Engineer: The target is the phosphocarrier protein HPr from Collinsella.

Target sequence: MYSKTTTIVNASGLHARPAAVFAKQAGAYESKVTIRNITKASSALDATSMLSIMMLAAKQGDEVEIAAEGADEEKAVDELVQLLEDGCGE

Starting antibody Fv: VH: QVQLVQSGPEVKKPGASVKVSCKASGYSITSLDLSWVRQAPGQGLEWLGWIARNGWSANYAQKFQGRVTMTTDTSTSTASMELRSLRSDDTAVYYCARDPVSVSSDDDEPEEDDYPPWGQGTLVTVSS VL: DIQMTQSPVSLSASVGDRVTITCRASQSIGNFLNWYQQKPGRAPKLLIYYAENLTTGGPSRFSGRGSETEFSLTISSLQPEDFATYYCQQLYYTPLTFGQGTKLEIK

Here is the predicted structure of the unmutated complex.
Amino acid sequence: MYSKTTTIVNASGLHARPAAVFAKQAGAYESKVTIRNITKASSALDATSMLSIMMLAAKQGDEVEIAAEGADEEKAVDELVQLLEDGCGE
Amino acid sequence: QVQLVQSGPEVKKPGASVKVSCKASGYSITSLDLSWVRQAPGQGLEWLGWIARNGWSANYAQKFQGRVTMTTDTSTSTASMELRSLRSDDTAVYYCARDPVSVSSDDDEPEEDDYPPWGQGTLVTVSS
Amino acid sequence: DIQMTQSPVSLSASVGDRVTITCRASQSIGNFLNWYQQKPGRAPKLLIYYAENLTTGGPSRFSGRGSETEFSLTISSLQPEDFATYYCQQLYYTPLTFGQGTKLEIK
């Protein structure tokens, strides 16, 4: 298992558009990927589920943790953290 | 093809509770993200909330917060919506439906006739 | 909550007519909007997803346009089976609200 934390940069948080972008990329890895909202003390939810990401209620400035377990776990976490820091295309 | 089948109609008095159930044909309902939607007679559609697959989390419209509970039961492969403290303006047809947000993220193109599947609806009548 | 306002509330038209139904959002929602068709006594059925995408197997006379706050559903040549009530739904943020509906009637 490999994990990293990062801060949500999107002005409107992880609403539908960034959630969809993130979920789609999270589904492209062999590893099982989860995300949780540390700031709001959420459980870890399926990072490939757009619904689960929106339920995190992650707002700008919230700290989130991305975790993955599998053959490509380090690549998955590092790339998904970068995607969040880039604003998921926003 | 997946079909969602709901429990039968209910007649309730004000102050009572109702539980509407939903099952999927052909696979486990607990593997779906589900929305619940209602429609009062002659009125439009109203979203009540959603529940994530495997019952991980649920989110309810503010109007129903405190009165509604959405659950899944793995042992019976049944999703349920319970609405408490019923009032006459809760008279409506209640639908379970595959959540439209999850449909949009699953990559497959929806087919007009089957997707996202909605249950047949359950009429709940609240009257003295 | 994001309010979705449909116009007109009801519309009478003839077979063969071109009709347009609009949906306006109270804030920008990108393209996160679905259109549904509902016939009496039936559950709603998805017709258009993400503002402009017709469902696979859906009738080509239906098209969706729009983004941000203004959206439309157009039926290029009405058929008898198209007389129904149409709803838009925003998918941008919870609660996932619907428009109040547009009832499309013969004549």

Analyst: Every structure and binding outcome here comes from computation, not experiment.

Engineer: Numbering each chain sequentially, does heavy A52I bind less or more avidly than the starting template?

Analyst: Less avidly, by prediction. Neither design settles convincingly on the target, so contacts cannot explain this CDR-H2 result.

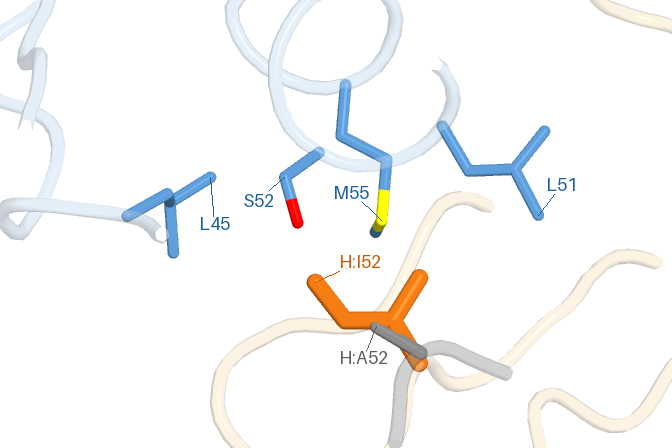
Heavy A52I near target L45, L51, S52 and M55, with the old side chain gray, the new one orange and target residues blue. Throughout, dashed lines are the polar contacts of just the one model drawn; the text follows the consensus of the predictions, so the two can differ.

Engineer: In what direction, if any, does light L91I move binding?

Analyst: Downward, in the model. This CDR-L3 substitution only shifts a branch of the side chain, and with docking still uncertain the cause is unclear.

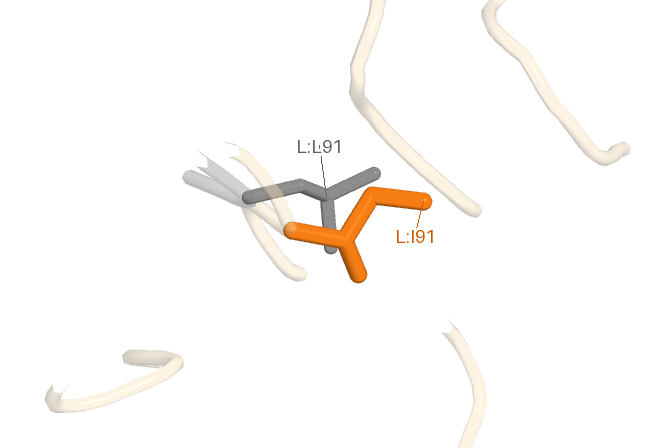
Light L91I, with no target residue near enough to draw.

Engineer: Evaluate light Y92S, next door.

Analyst: Predicted affinity increases. A defined complex emerges, with a hydrogen bond between the backbones of light S92 and target A16. Removing the bulky ring may let the loop approach closely enough. This becomes the template.

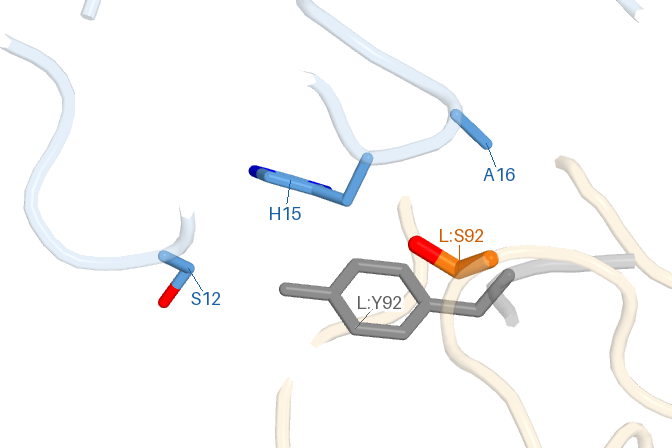
Light Y92S with target S12, H15 and A16.

Engineer: What happens to affinity with light F32I?

Analyst: Computed affinity falls sharply. The CDR-L1 phenylalanine lies against target A16, R17, A20 and M50, while isoleucine leaves no reliable binding mode. A broad ring probably spans that patch better than a short, branched chain.

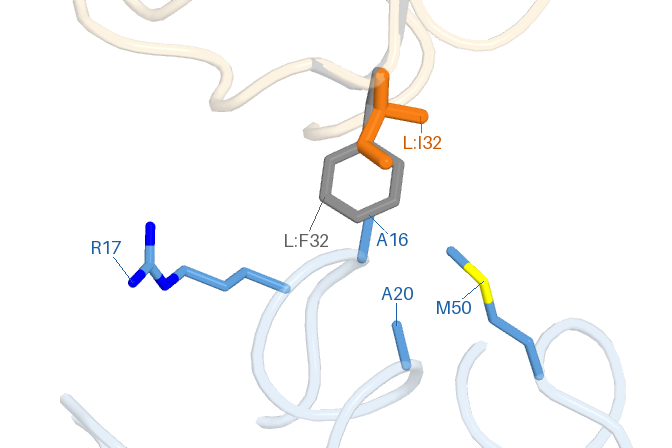
Light F32I, overlaid on the earlier pose, with target A16, R17, A20 and M50.

Engineer: Does heavy S105D bind less or more avidly?

Analyst: Far less avidly, the model predicts. This CDR-H3 serine rests against target M50, and with aspartate the docking becomes uncertain. A charge beside that nonpolar side chain may be costly to shield from water.

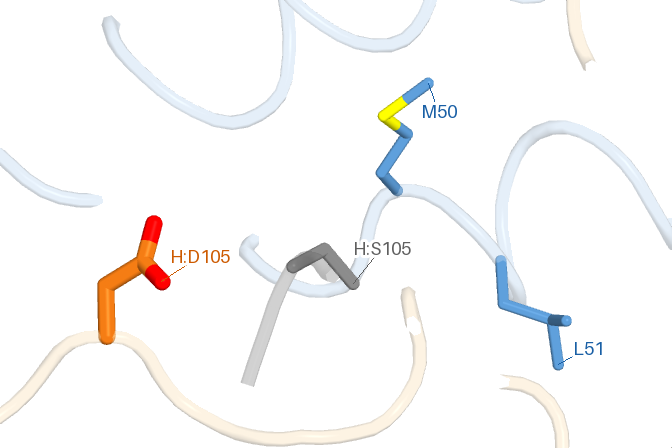
Heavy S105D, overlaid on the earlier pose, with target M50 and L51.

Engineer: Which way does light Y93L move binding?

Analyst: Steeply downward, by prediction. The CDR-L3 tyrosine meets target H15, and leucine yields no dependable complex. Hydrophobicity alone seems a poor replacement for a ring against histidine.

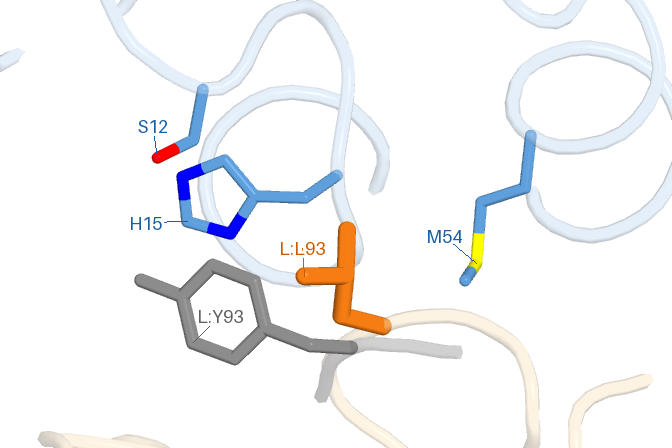
Light Y93L with target S12, H15 and M54.

Engineer: Evaluate heavy D33Y.

Analyst: There is no discernible effect on predicted affinity. The CDR-H1 aspartate touches target L51. Tyrosine keeps that contact, reaches target M55 and hydrogen-bonds to target S52. Why these additions bring no gain is unclear, and the template keeps aspartate.

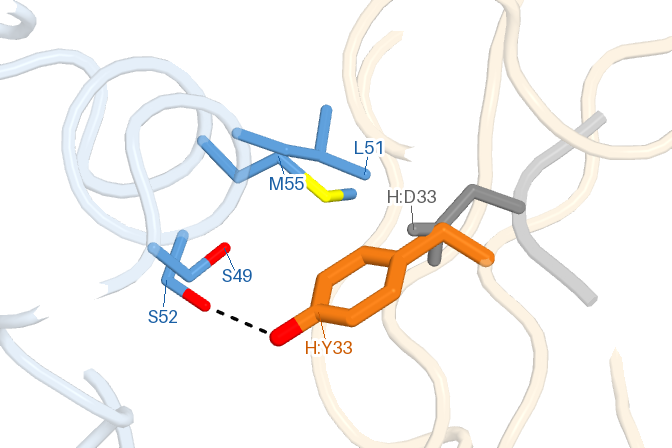
Heavy D33Y with target S49, L51, S52 and M55.

Engineer: What happens with light Y93V?

Analyst: Modelled affinity falls. As with leucine, the ring that meets target H15 is gone and the placement becomes doubtful, which again suggests that an aliphatic chain cannot fill its role.

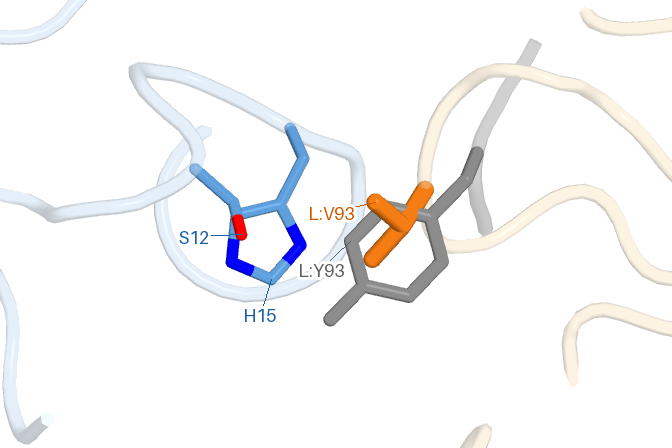
Light Y93V with target S12 and H15.

Engineer: Does heavy A52L bind less or more avidly?

Analyst: More avidly, by prediction. Alanine reaches only target M55, whereas leucine contacts target L45, L51, S52 and M55, probably filling space on a largely hydrophobic surface. Heavy W56 also gains contact with target S43. The template takes leucine. Isoleucine appeared here on a template lacking light S92, so the two trials are not directly comparable.

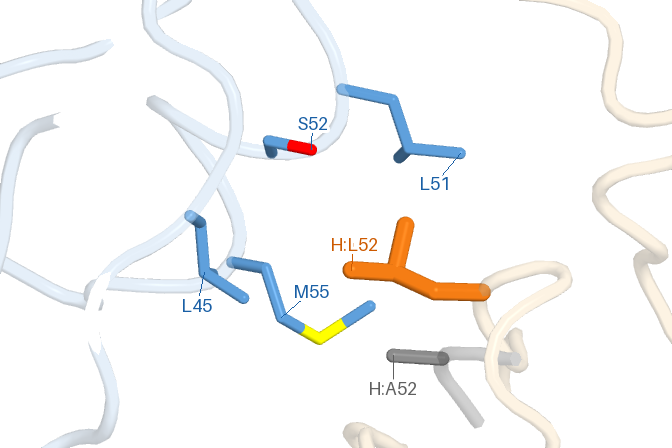
Heavy A52L with target L45, L51, S52 and M55.

Engineer: In what direction does heavy W50M move binding?

Analyst: Predicted binding stays about where it is. This CDR-H2 tryptophan covers target L51, M54 and M55, and methionine retains all but M54. The large ring appears dispensable, though the template is unchanged.

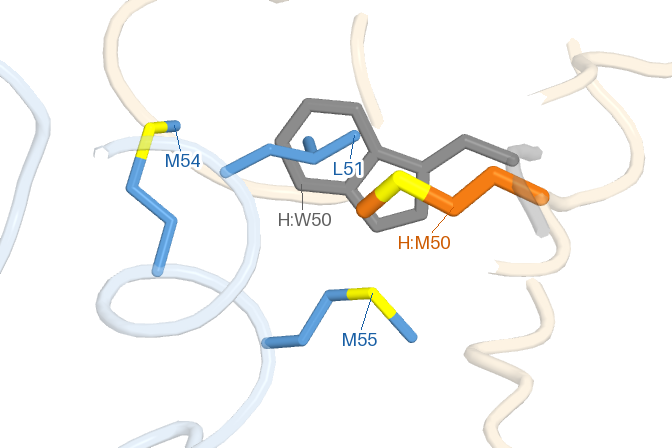
Heavy W50M with target L51, M54 and M55.

Engineer: Evaluate light S92P.

Analyst: Computed affinity decreases greatly. Serine hydrogen-bonds to target H15 and the backbone of target A16, while proline gives no trustworthy complex. Proline lacks a hydroxyl and an amide hydrogen and constrains the loop, any of which could disturb this pairing.

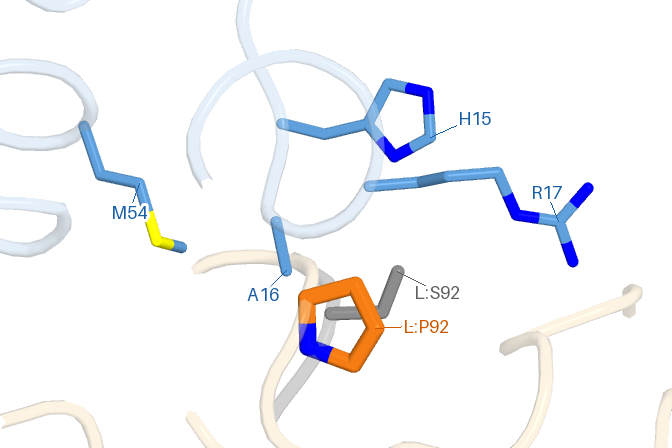
Light S92P, overlaid on the earlier pose, with target H15, A16, R17 and M54.

Engineer: What happens when light S28E and light S92N come together?

Analyst: Predicted affinity falls. In CDR-L1, light S28 grazes target R17, but glutamate finds no lasting partner despite its opposite charge. Light N92 keeps serine's hydrogen bonds, nestles against target A16 and bonds to the backbone of target R17. These contacts do not explain the decline, and neither substitution can be blamed alone.

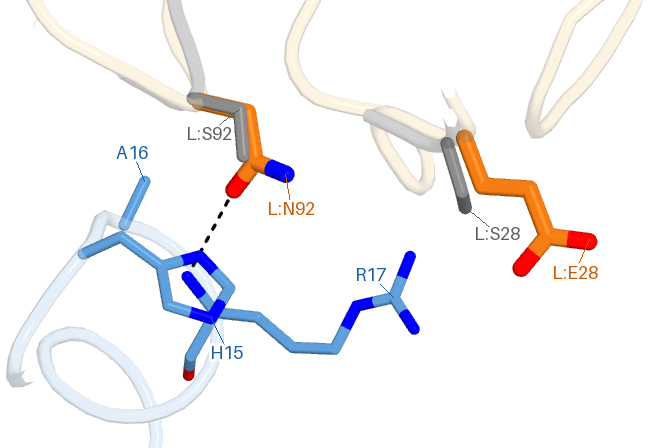
Light S28E and S92N with target H15, A16 and R17.

Engineer: Does light F32M bind less or more avidly?

Analyst: Much less avidly, in the model. Without phenylalanine across target A16, R17, A20 and M50, the docking is again unreliable. Flexible methionine fares poorly, as branched isoleucine does, suggesting that the flat aromatic face matters.

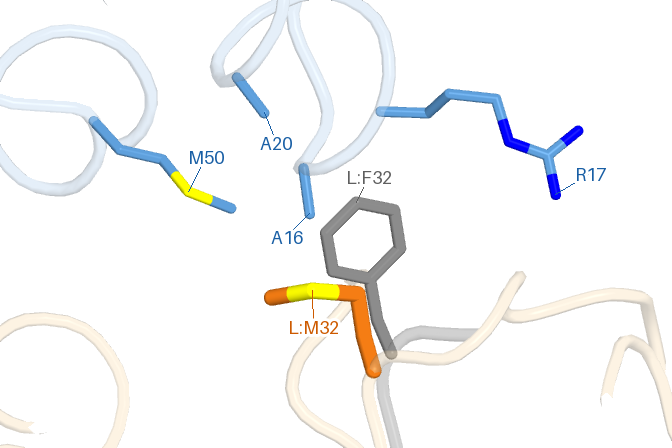
Light F32M with target A16, R17, A20 and M50.

Engineer: Which way does light S92V move binding?

Analyst: Far downward, by prediction. No well-defined complex remains to preserve serine's bonds to target H15 and A16. Valine has no polar side-chain group, and its branching may crowd the close backbone approach.

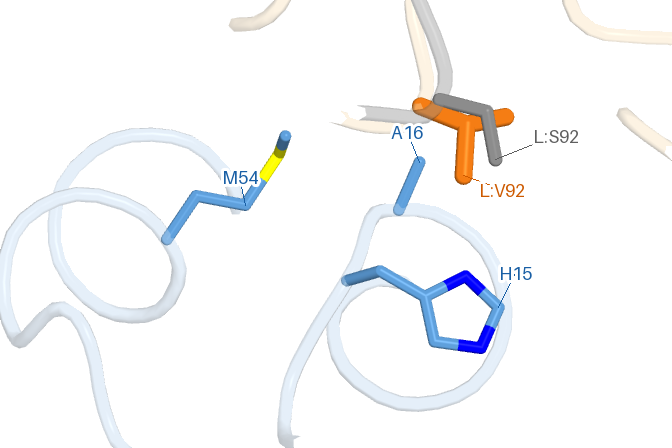
Light S92V, overlaid on the earlier pose, with target H15, A16 and M54.

Engineer: Evaluate heavy W50L combined with light T94I.

Analyst: Predicted affinity increases greatly. Heavy L50 holds target L51 and M55 but gives up M54. In CDR-L3, light T94 has no consistent contact, whereas isoleucine lies against target M54 and M55. Heavy W56 loses target S43. The pair may fit the methionines more snugly, but this trial cannot separate their contributions. Both enter the template.

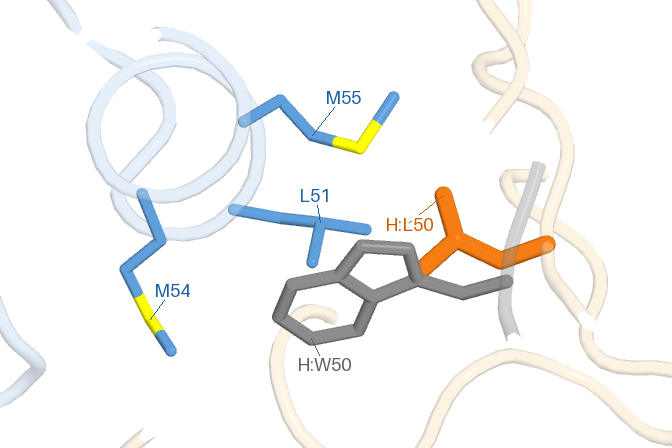
Heavy W50L with target L51, M54 and M55.

Engineer: What happens with light Y93D?

Analyst: Modelled affinity falls. Tyrosine now rests on target S12 and H15, while aspartate only brushes target H15 and M54. Heavy W56 regains target S43, evidently without compensating. A short, charged chain seems unable to replace the ring's surface.

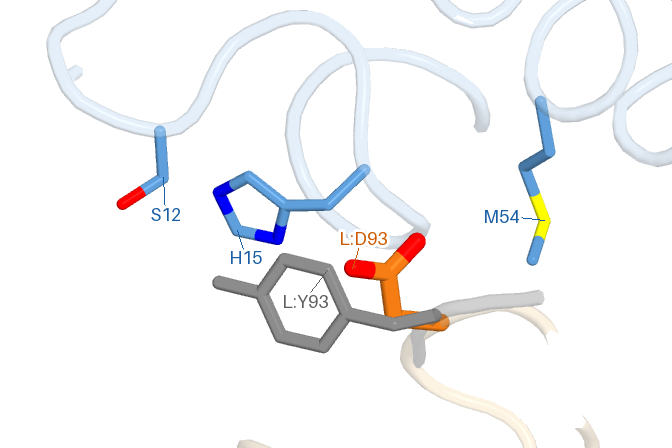
Light Y93D with target S12, H15 and M54.

Engineer: Does heavy V101W bind less or more avidly?

Analyst: Far less avidly, by prediction. The CDR-H3 valine sits against target M50 and L51. Tryptophan keeps both and adds target M54, but heavy L52 loses target L45. The bulk may nudge the antibody out of its fit.

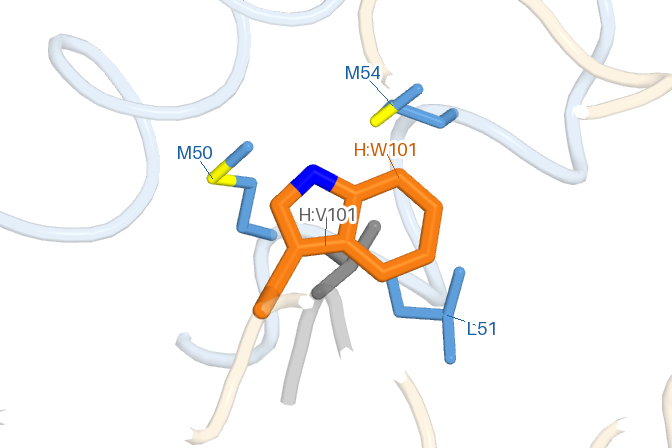
Heavy V101W with target M50, L51 and M54.

Engineer: Which design is best overall?

Analyst: The one carrying heavy W50L and A52L with light Y92S and T94I. It is predicted to bind far better than the start, with a confidently modelled interface.

Final sequence: VH: QVQLVQSGPEVKKPGASVKVSCKASGYSITSLDLSWVRQAPGQGLEWLGLILRNGWSANYAQKFQGRVTMTTDTSTSTASMELRSLRSDDTAVYYCARDPVSVSSDDDEPEEDDYPPWGQGTLVTVSS VL: DIQMTQSPVSLSASVGDRVTITCRASQSIGNFLNWYQQKPGRAPKLLIYYAENLTTGGPSRFSGRGSETEFSLTISSLQPEDFATYYCQQLSYIPLTFGQGTKLEIK

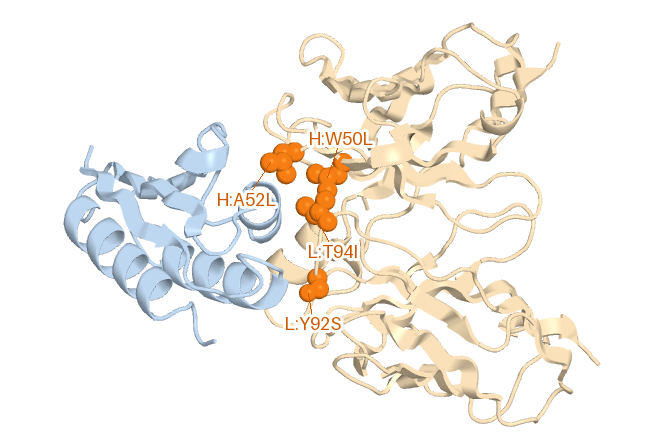
The whole final complex, with the target pale blue, the binder pale orange and side chains that differ from the start as orange spheres.

Engineer: What does this target want from a binder?

Analyst: The predictions favor medium-sized aliphatic side chains against the helical patch of target M50, L51, M54 and M55. Leucines at heavy 50 and 52, valine at heavy 101 and isoleucine at light 94 supply them, with heavy D33, N59, D99 and S105 adding contacts.

Around target H15, A16 and R17, they favor aromatic rings at light 32 and 93, and a small polar serine at light 92 whose backbone pairs with target A16.

They disfavor removing those rings, placing tyrosine, proline or valine at light 92, adding negative charge at heavy 105, or putting tryptophan's bulk at heavy 101. Extra contacts alone do not ensure stronger predicted binding.